The target was a GIY-YIG domain-containing protein from Pseudomonadota.

Target sequence: MTIEPRAYVYILASGRNGTLYTGSTTNLEGRIAEHKQGLLPGFTRRYGVTNLVWYEAFESLHDARDHEYAMKRWRRAWKLALIEKSNPDWIDLAESWNLG

Starting nanobody, numbered sequentially along the chain: QVQLVESGGGLVQAGGSLRLSCAASGRIYRIVMMGWYRQAPGKQRELVAAILTRDAEYYGDFVKGRFTISRGNAKNTVYLQMNSLSVEDTAVYYCAAQASVRVPGTGRVVPAYDYWGQGTQVTVSS

Predicted starting complex, target first:
């Protein structure tokens, strides 16, 4: 029996070294689709921030929200360090998910 | 409550090395970041290095490859290996962590907060 993740923290970017957005969700694919379709009013729609450049799975939404809260207080350079470690080419990680 | 205890500071000649250590203890639920800041007399405290999630590392520009942050074998322990030290590295070095804690008795988790150690003096002589 495998324990499935229940939540995610993610970073969106407008492009390489672009504008960043940090969020959390219990449904990563659905949330990213909403961002890409412009269905969520606010910062990401206003600035076109839709590429998924980093995410981490969590066992609970509470843990994800706590992690997101901490990350929202991070310097930009710390978020860049996360991205560069795991995704140095800034690939849109959702590209293979056929979200459009 | 989280306690951070630093060790490893002291006097070293220019060009030398020191290794600082920091152990975090208390009712820690999760540590989001651990790292090192420093403060020289009359200067603002500045970030030296941090270990982030998935072991991503960040270094202040002044480090220029001379220092390395790493996790220790013991849980909630980090090290700062400082090589090629110069007089300008003289400062009090503080361990810092962003951590969430579990409240005894209730199981409630307090959201991540910033904690600081007492500091350890590093003095580099010429």
């Amino acid at each position: 029996m495998t324990i499935e993740p229940r939540a995610y923290v993610y970073i969106l970017a407008s492009g390489r070294n672009g504008t960043l957005y940090t969020g959390s969700t219990t449904n990563l694919e659905g949330r990213i689709a909403e961002h890409k379709q412009g269905l969520l009013p606010g910062f990401t729609r206003r600035y076109g921030v839709t590429n998924l450049v980093w995410y981490e799975a969590f066992e609970s939404l509470h843990d994800a929200r706590d992690h997101e809260y901490a990350m929202k207080r991070w310097r930009r350079a710390w978020k860049l360090a996360l991205i560069e470690k795991s995704n140095p080419d800034w690939i849109d990680l959702a590209e293979s998910w056929n979200l459009g | 409550q989280v306690q951070l205890v630093e060790s490893g500071g002291g006097l070293v000649q220019a060009g030398g090395s020191l290794r600082l250590s920091c152990a975090a203890s208390g009712r820690i639920y999760r540590i989001v970041m651990m790292g090192w800041y420093r403060q020289a007399p009359g200067k603002q405290r500045e970030l030296v290095a941090a270990i982030l999630t998935r072991d991503a590392e960040y270094y202040g520009d002044f480090v220029k490859g001379r220092f390395t942050i790493s996790r220790g074998n013991a849980k909630n322990t980090v090290y700062l290996q400082m090589n090629s030290l110069s007089v300008e590295d003289t400062a009090v070095y503080y361990c810092a962590a962003q951590a969430s804690v579990r409240v005894p008795g209730t199981g409630r988790v307090v959201p991540a907060y910033d904690y600081w150690g007492q500091g350890t003096q590093v003095t580099v002589s010429s």

All structures and effects on binding described here were predicted by computation, not measured.

The first mutant, L52->I/A56->D in CDR2, was predicted to weaken binding. In the parent, L52 lay against target W74, W78 and L82, and A56 against target L82 and K85. The mutant could not be placed reliably on the target. A reshaped side chain or a new charge may have suited this largely nonpolar surface poorly, but neither could be singled out.

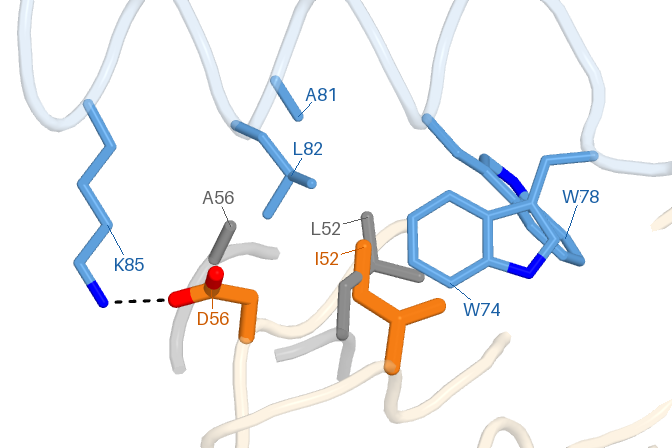
L52->I/A56->D, with old side chains in gray, new ones in orange, and target W74, W78, A81, L82 and K85 in blue. Here and below, any dashes link polar atoms that lie close in one sampled model; the text follows the consensus of the predictions, so the two can differ.

A56->V was expected to enhance affinity. Valine kept the contacts with target L82 and K85 and also reached A81, suggesting that a slightly larger nonpolar group covered this helix better. Elsewhere, binder A50 met target W78, while binder T53 left target H67. This mutant became the parent.

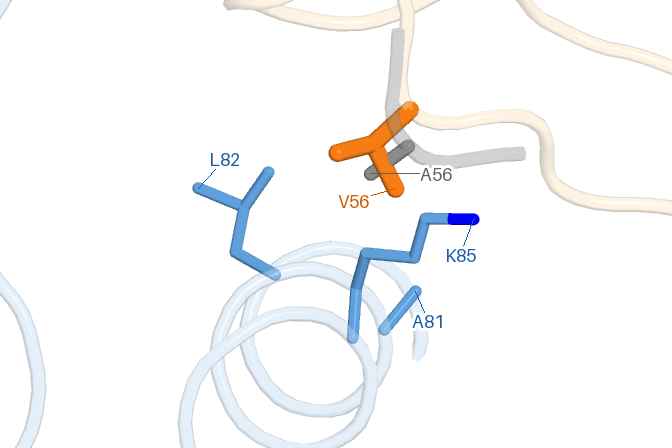
A56->V beside target A81, L82 and K85.

T53->E, also in CDR2, was strongly disfavored by the calculation. Threonine had touched target W54 and L82 and hydrogen-bonded to E56. Glutamate bonded to target H67 instead, but brought its negative charge close to E56, and binder R54 lost its hydrogen bond to the backbone of target Y55. Repulsion in place of a hydrogen bond was a likely cause.

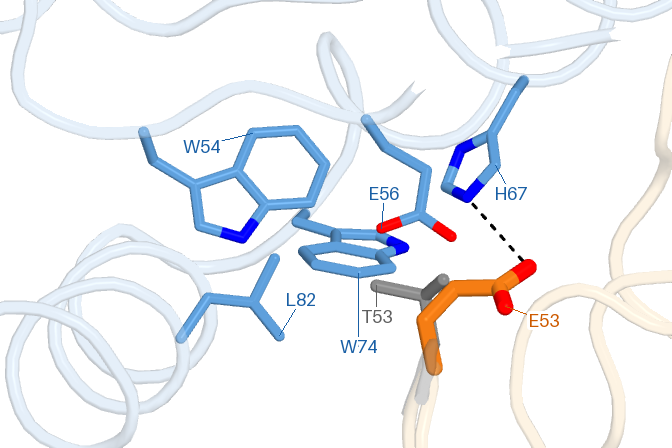
T53->E with target W54, E56, H67, W74 and L82.

In CDR3, A112->R came out behind in the prediction. The alanine backbone had hydrogen-bonded to target D66 and R73, whereas arginine only grazed R73. The long, positive side chain apparently offered nothing to replace those bonds.

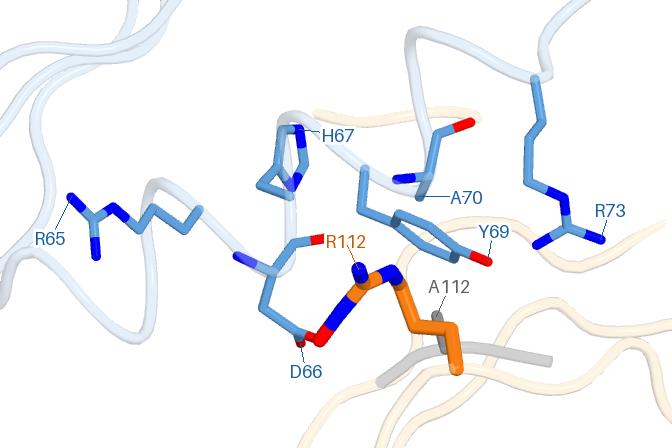
A112->R near target D66, Y69, A70 and R73.

Y29->R/Y58->F left predicted affinity essentially unchanged, and the parent was retained. In CDR1, R29 formed a salt bridge with target D63 in place of the tyrosine's hydrogen bond and packing, and binder R30 gained contact with target F58. In CDR2, phenylalanine rested against target A77 and W78 as tyrosine had, suggesting that the hydroxyl was dispensable.

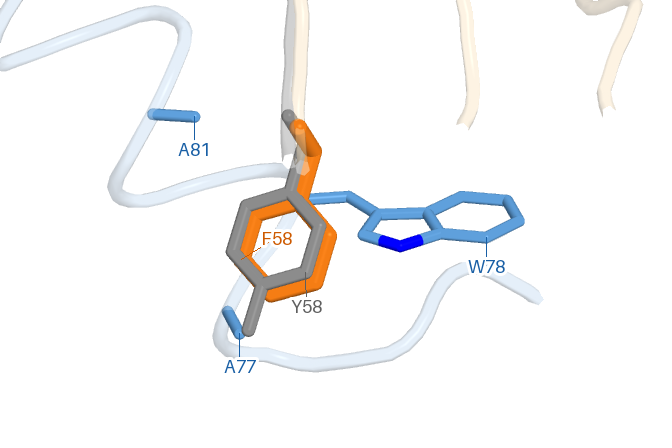
Y58->F beside target A77, W78 and A81.

V32->M/S100->H was predicted to diminish binding sharply. V32 in CDR1 had fitted against target A70 and W74, and S100 in CDR3 had hydrogen-bonded to target D66. No dependable arrangement of the mutant complex emerged. Both substitutions added bulk, so crowding was plausible, although their effects could not be separated.

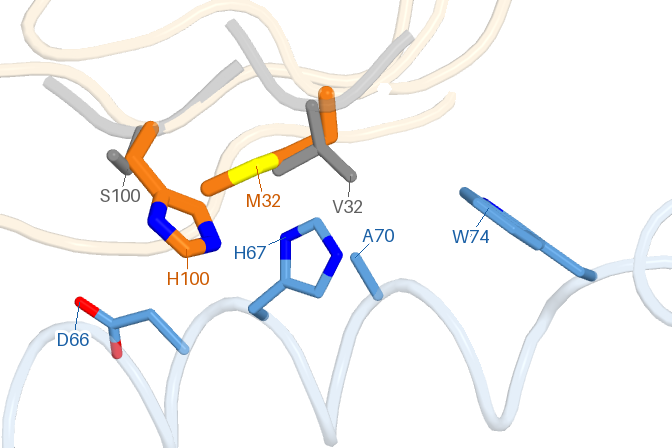
V32->M/S100->H with target D66, H67, A70 and W74.

The CDR2 substitution R54->Y was expected to reduce affinity. Arginine had made a salt bridge with target E56 and a hydrogen bond to the Y55 backbone. Tyrosine lay against target W54 and E56, and the binder backbone gained hydrogen bonds to target K85. These evidently did not offset the lost charge pairing and the disturbance nearby, where binder T53 lost its bond to E56 and binder L52 left target L82.

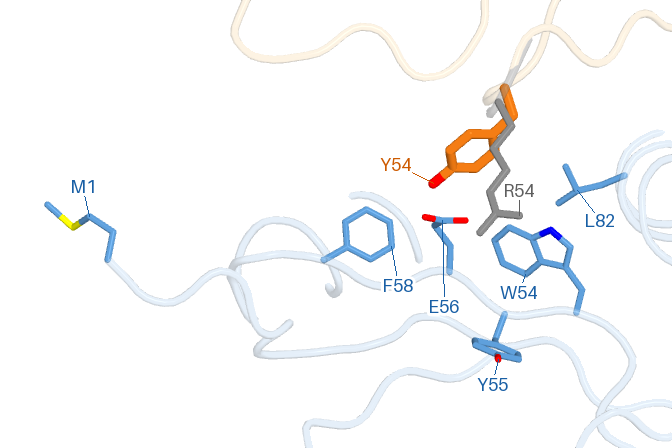
R54->Y with target W54, Y55, E56 and L82.

The calculation was indifferent to Y113->F in CDR3, which was not kept. Either ring only brushed target R73, so the hydroxyl appeared to contribute little.

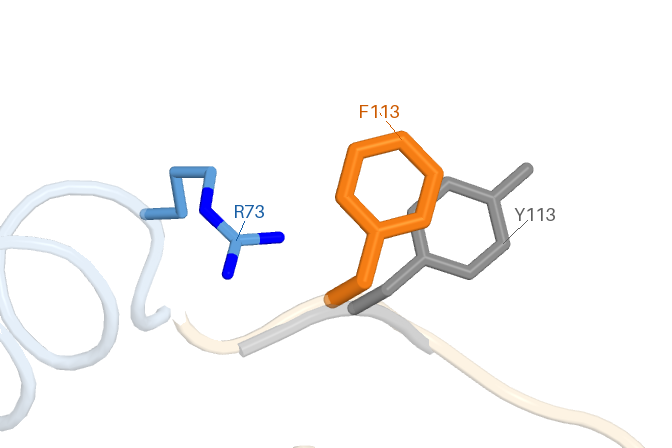
Y113->F beside target R73.

Y58->V came out level with the parent in the prediction and was set aside. Valine still touched target W78 but no longer reached A77. Binder T53 regained target H67, while binder V32 and L47 lost target W74 and R75, respectively. An aromatic ring thus seemed unnecessary at position 58.

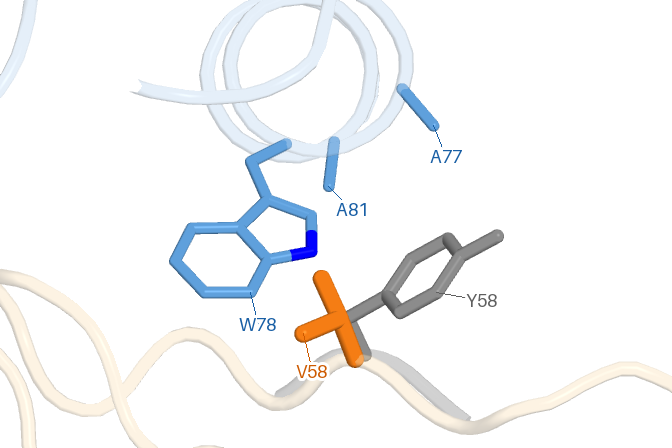
Y58->V with target A77, W78 and A81.

M33->I in CDR1 was predicted to weaken binding. Methionine had contacted target W78; isoleucine touched both W74 and W78, but binder A50 lost its contact with W78. The branched side chain may have fitted less well around that tryptophan, though the contacts alone did not clearly explain the result.

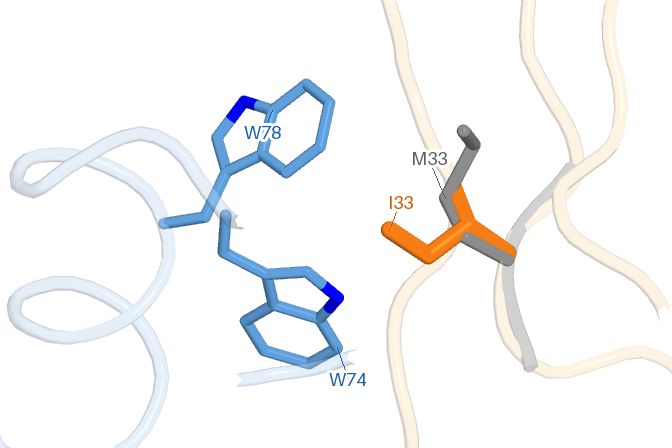
M33->I beside target W74 and W78.

The calculation favored Y29->L/A112->P. Leucine gave up the tyrosine's interactions with target D63 and only skimmed H62 and D66. Proline exchanged the backbone hydrogen bonds to target D66 and R73 for close contact with D66 and Y69, and binder Y113 also settled against Y69. The proline ring may have stiffened CDR3 in a shape that suited the helix, but neither substitution was tested alone. Both were carried forward.

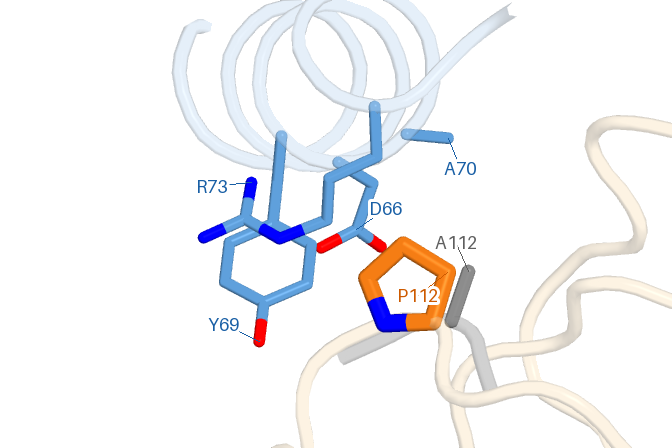
A112->P with target D66, Y69, A70 and R73.

S100->L was expected to reduce affinity greatly. Leucine still touched target D66 but could not hydrogen-bond to it as serine had, and binder P112 lost contact with the same aspartate. Other shifts, including a new hydrogen bond from binder R102 to target H62, did not compensate. Covering a carboxylate with a larger, nonpolar group was probably costly.

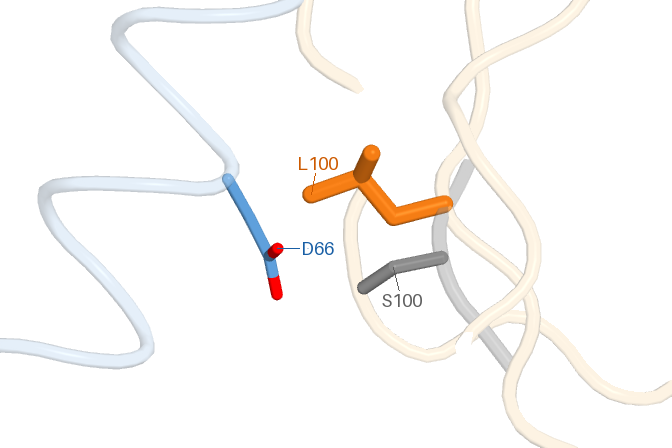
S100->L beside target D66.

R30->K in CDR1 fell behind the parent in the prediction. Arginine had formed salt bridges with target D63 and D66, whereas lysine engaged neither and rested against H67. A positive charge alone was apparently not enough to hold this position to the acidic face of the helix.

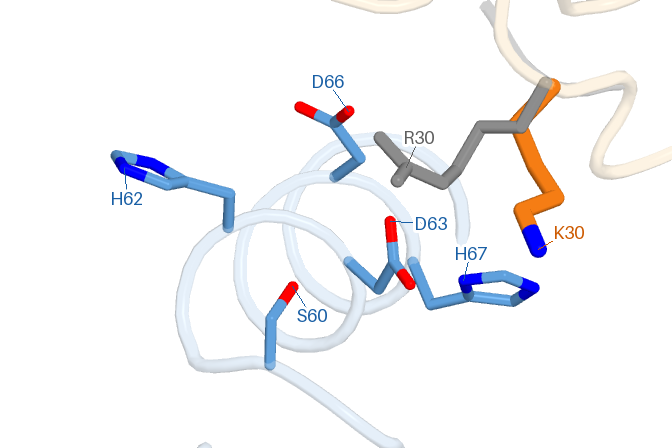
R30->K with target H62, D63, D66 and H67.

L29->E made no appreciable difference to predicted binding, so leucine was retained. It had only marginal contact with target H62 and D66, and glutamate found no lasting partner, while binder Y113 lost contact with target Y69. Position 29 appeared tolerant of very different side chains.

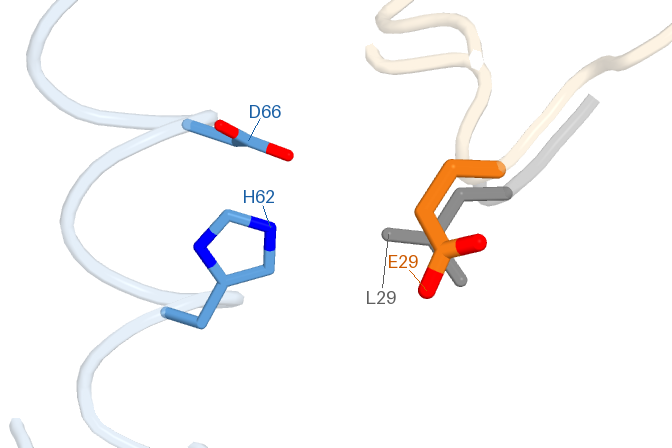
L29->E near target H62 and D66.

R30->S was predicted to strengthen binding. Serine replaced the salt bridges to target D63 and D66 with a hydrogen bond to D66, and binder V32 gained contacts with target D66 and W74. Unlike lysine, it preserved a polar link to the aspartate, and its small size may have let CDR1 sit closer. The substitution was adopted.

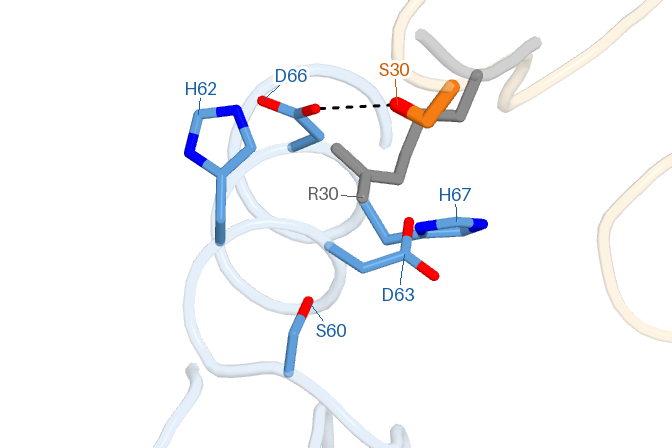
R30->S with target H62, D63, D66 and H67.

L52->F/S100->N came out far behind in the prediction. Phenylalanine kept the contacts with target W74, W78 and L82, and asparagine still hydrogen-bonded to target D66. The losses lay nearby: binder S30 lost its bond to D66, binder V32 left the same residue, and binder A50 left W78. Either larger side chain, or both, may have displaced its neighbors.

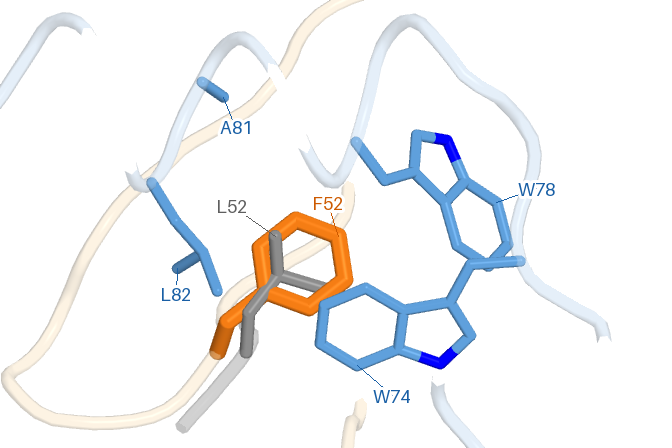
L52->F with target W74, W78, A81 and L82.

The best design overall carried Y29->L/R30->S/A56->V/A112->P. It was strongly favored over the starting nanobody by the calculation, and its interface was modelled with confidence.

Final sequence: QVQLVESGGGLVQAGGSLRLSCAASGRILSIVMMGWYRQAPGKQRELVAAILTRDVEYYGDFVKGRFTISRGNAKNTVYLQMNSLSVEDTAVYYCAAQASVRVPGTGRVVPPYDYWGQGTQVTVSS

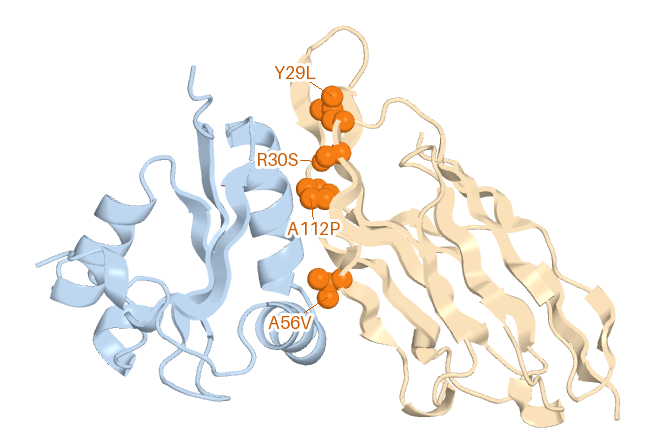
The final complex, with the target in pale blue, the binder in pale orange and the substituted side chains as orange spheres.

Taken together, the predictions favored a binder that met target D66 with small hydrogen-bonding side chains, namely serines at binder positions 30 and 100. Beside them, V32 lay along the target from D66 to W74, and P112, introduced together with L29, covered target Y69. The nonpolar surface formed by target W74, W78, A81 and L82 was best matched by medium-sized hydrophobic residues: binder M33, L52 and V56. At target E56, the preferred partners were a neutral hydrogen-bonding residue and a positive one, binder T53 and R54. Binder positions 29, 58 and 113 tolerated the substitutions tried.

The predictions disfavored an acid at binder position 53, tyrosine at 54, isoleucine at 33, lysine at 30 and arginine at 112. Every mutant that enlarged S100, alone or alongside another substitution, fell far behind. Compact side chains that left neighboring contacts intact generally did more for predicted affinity than added bulk or charge.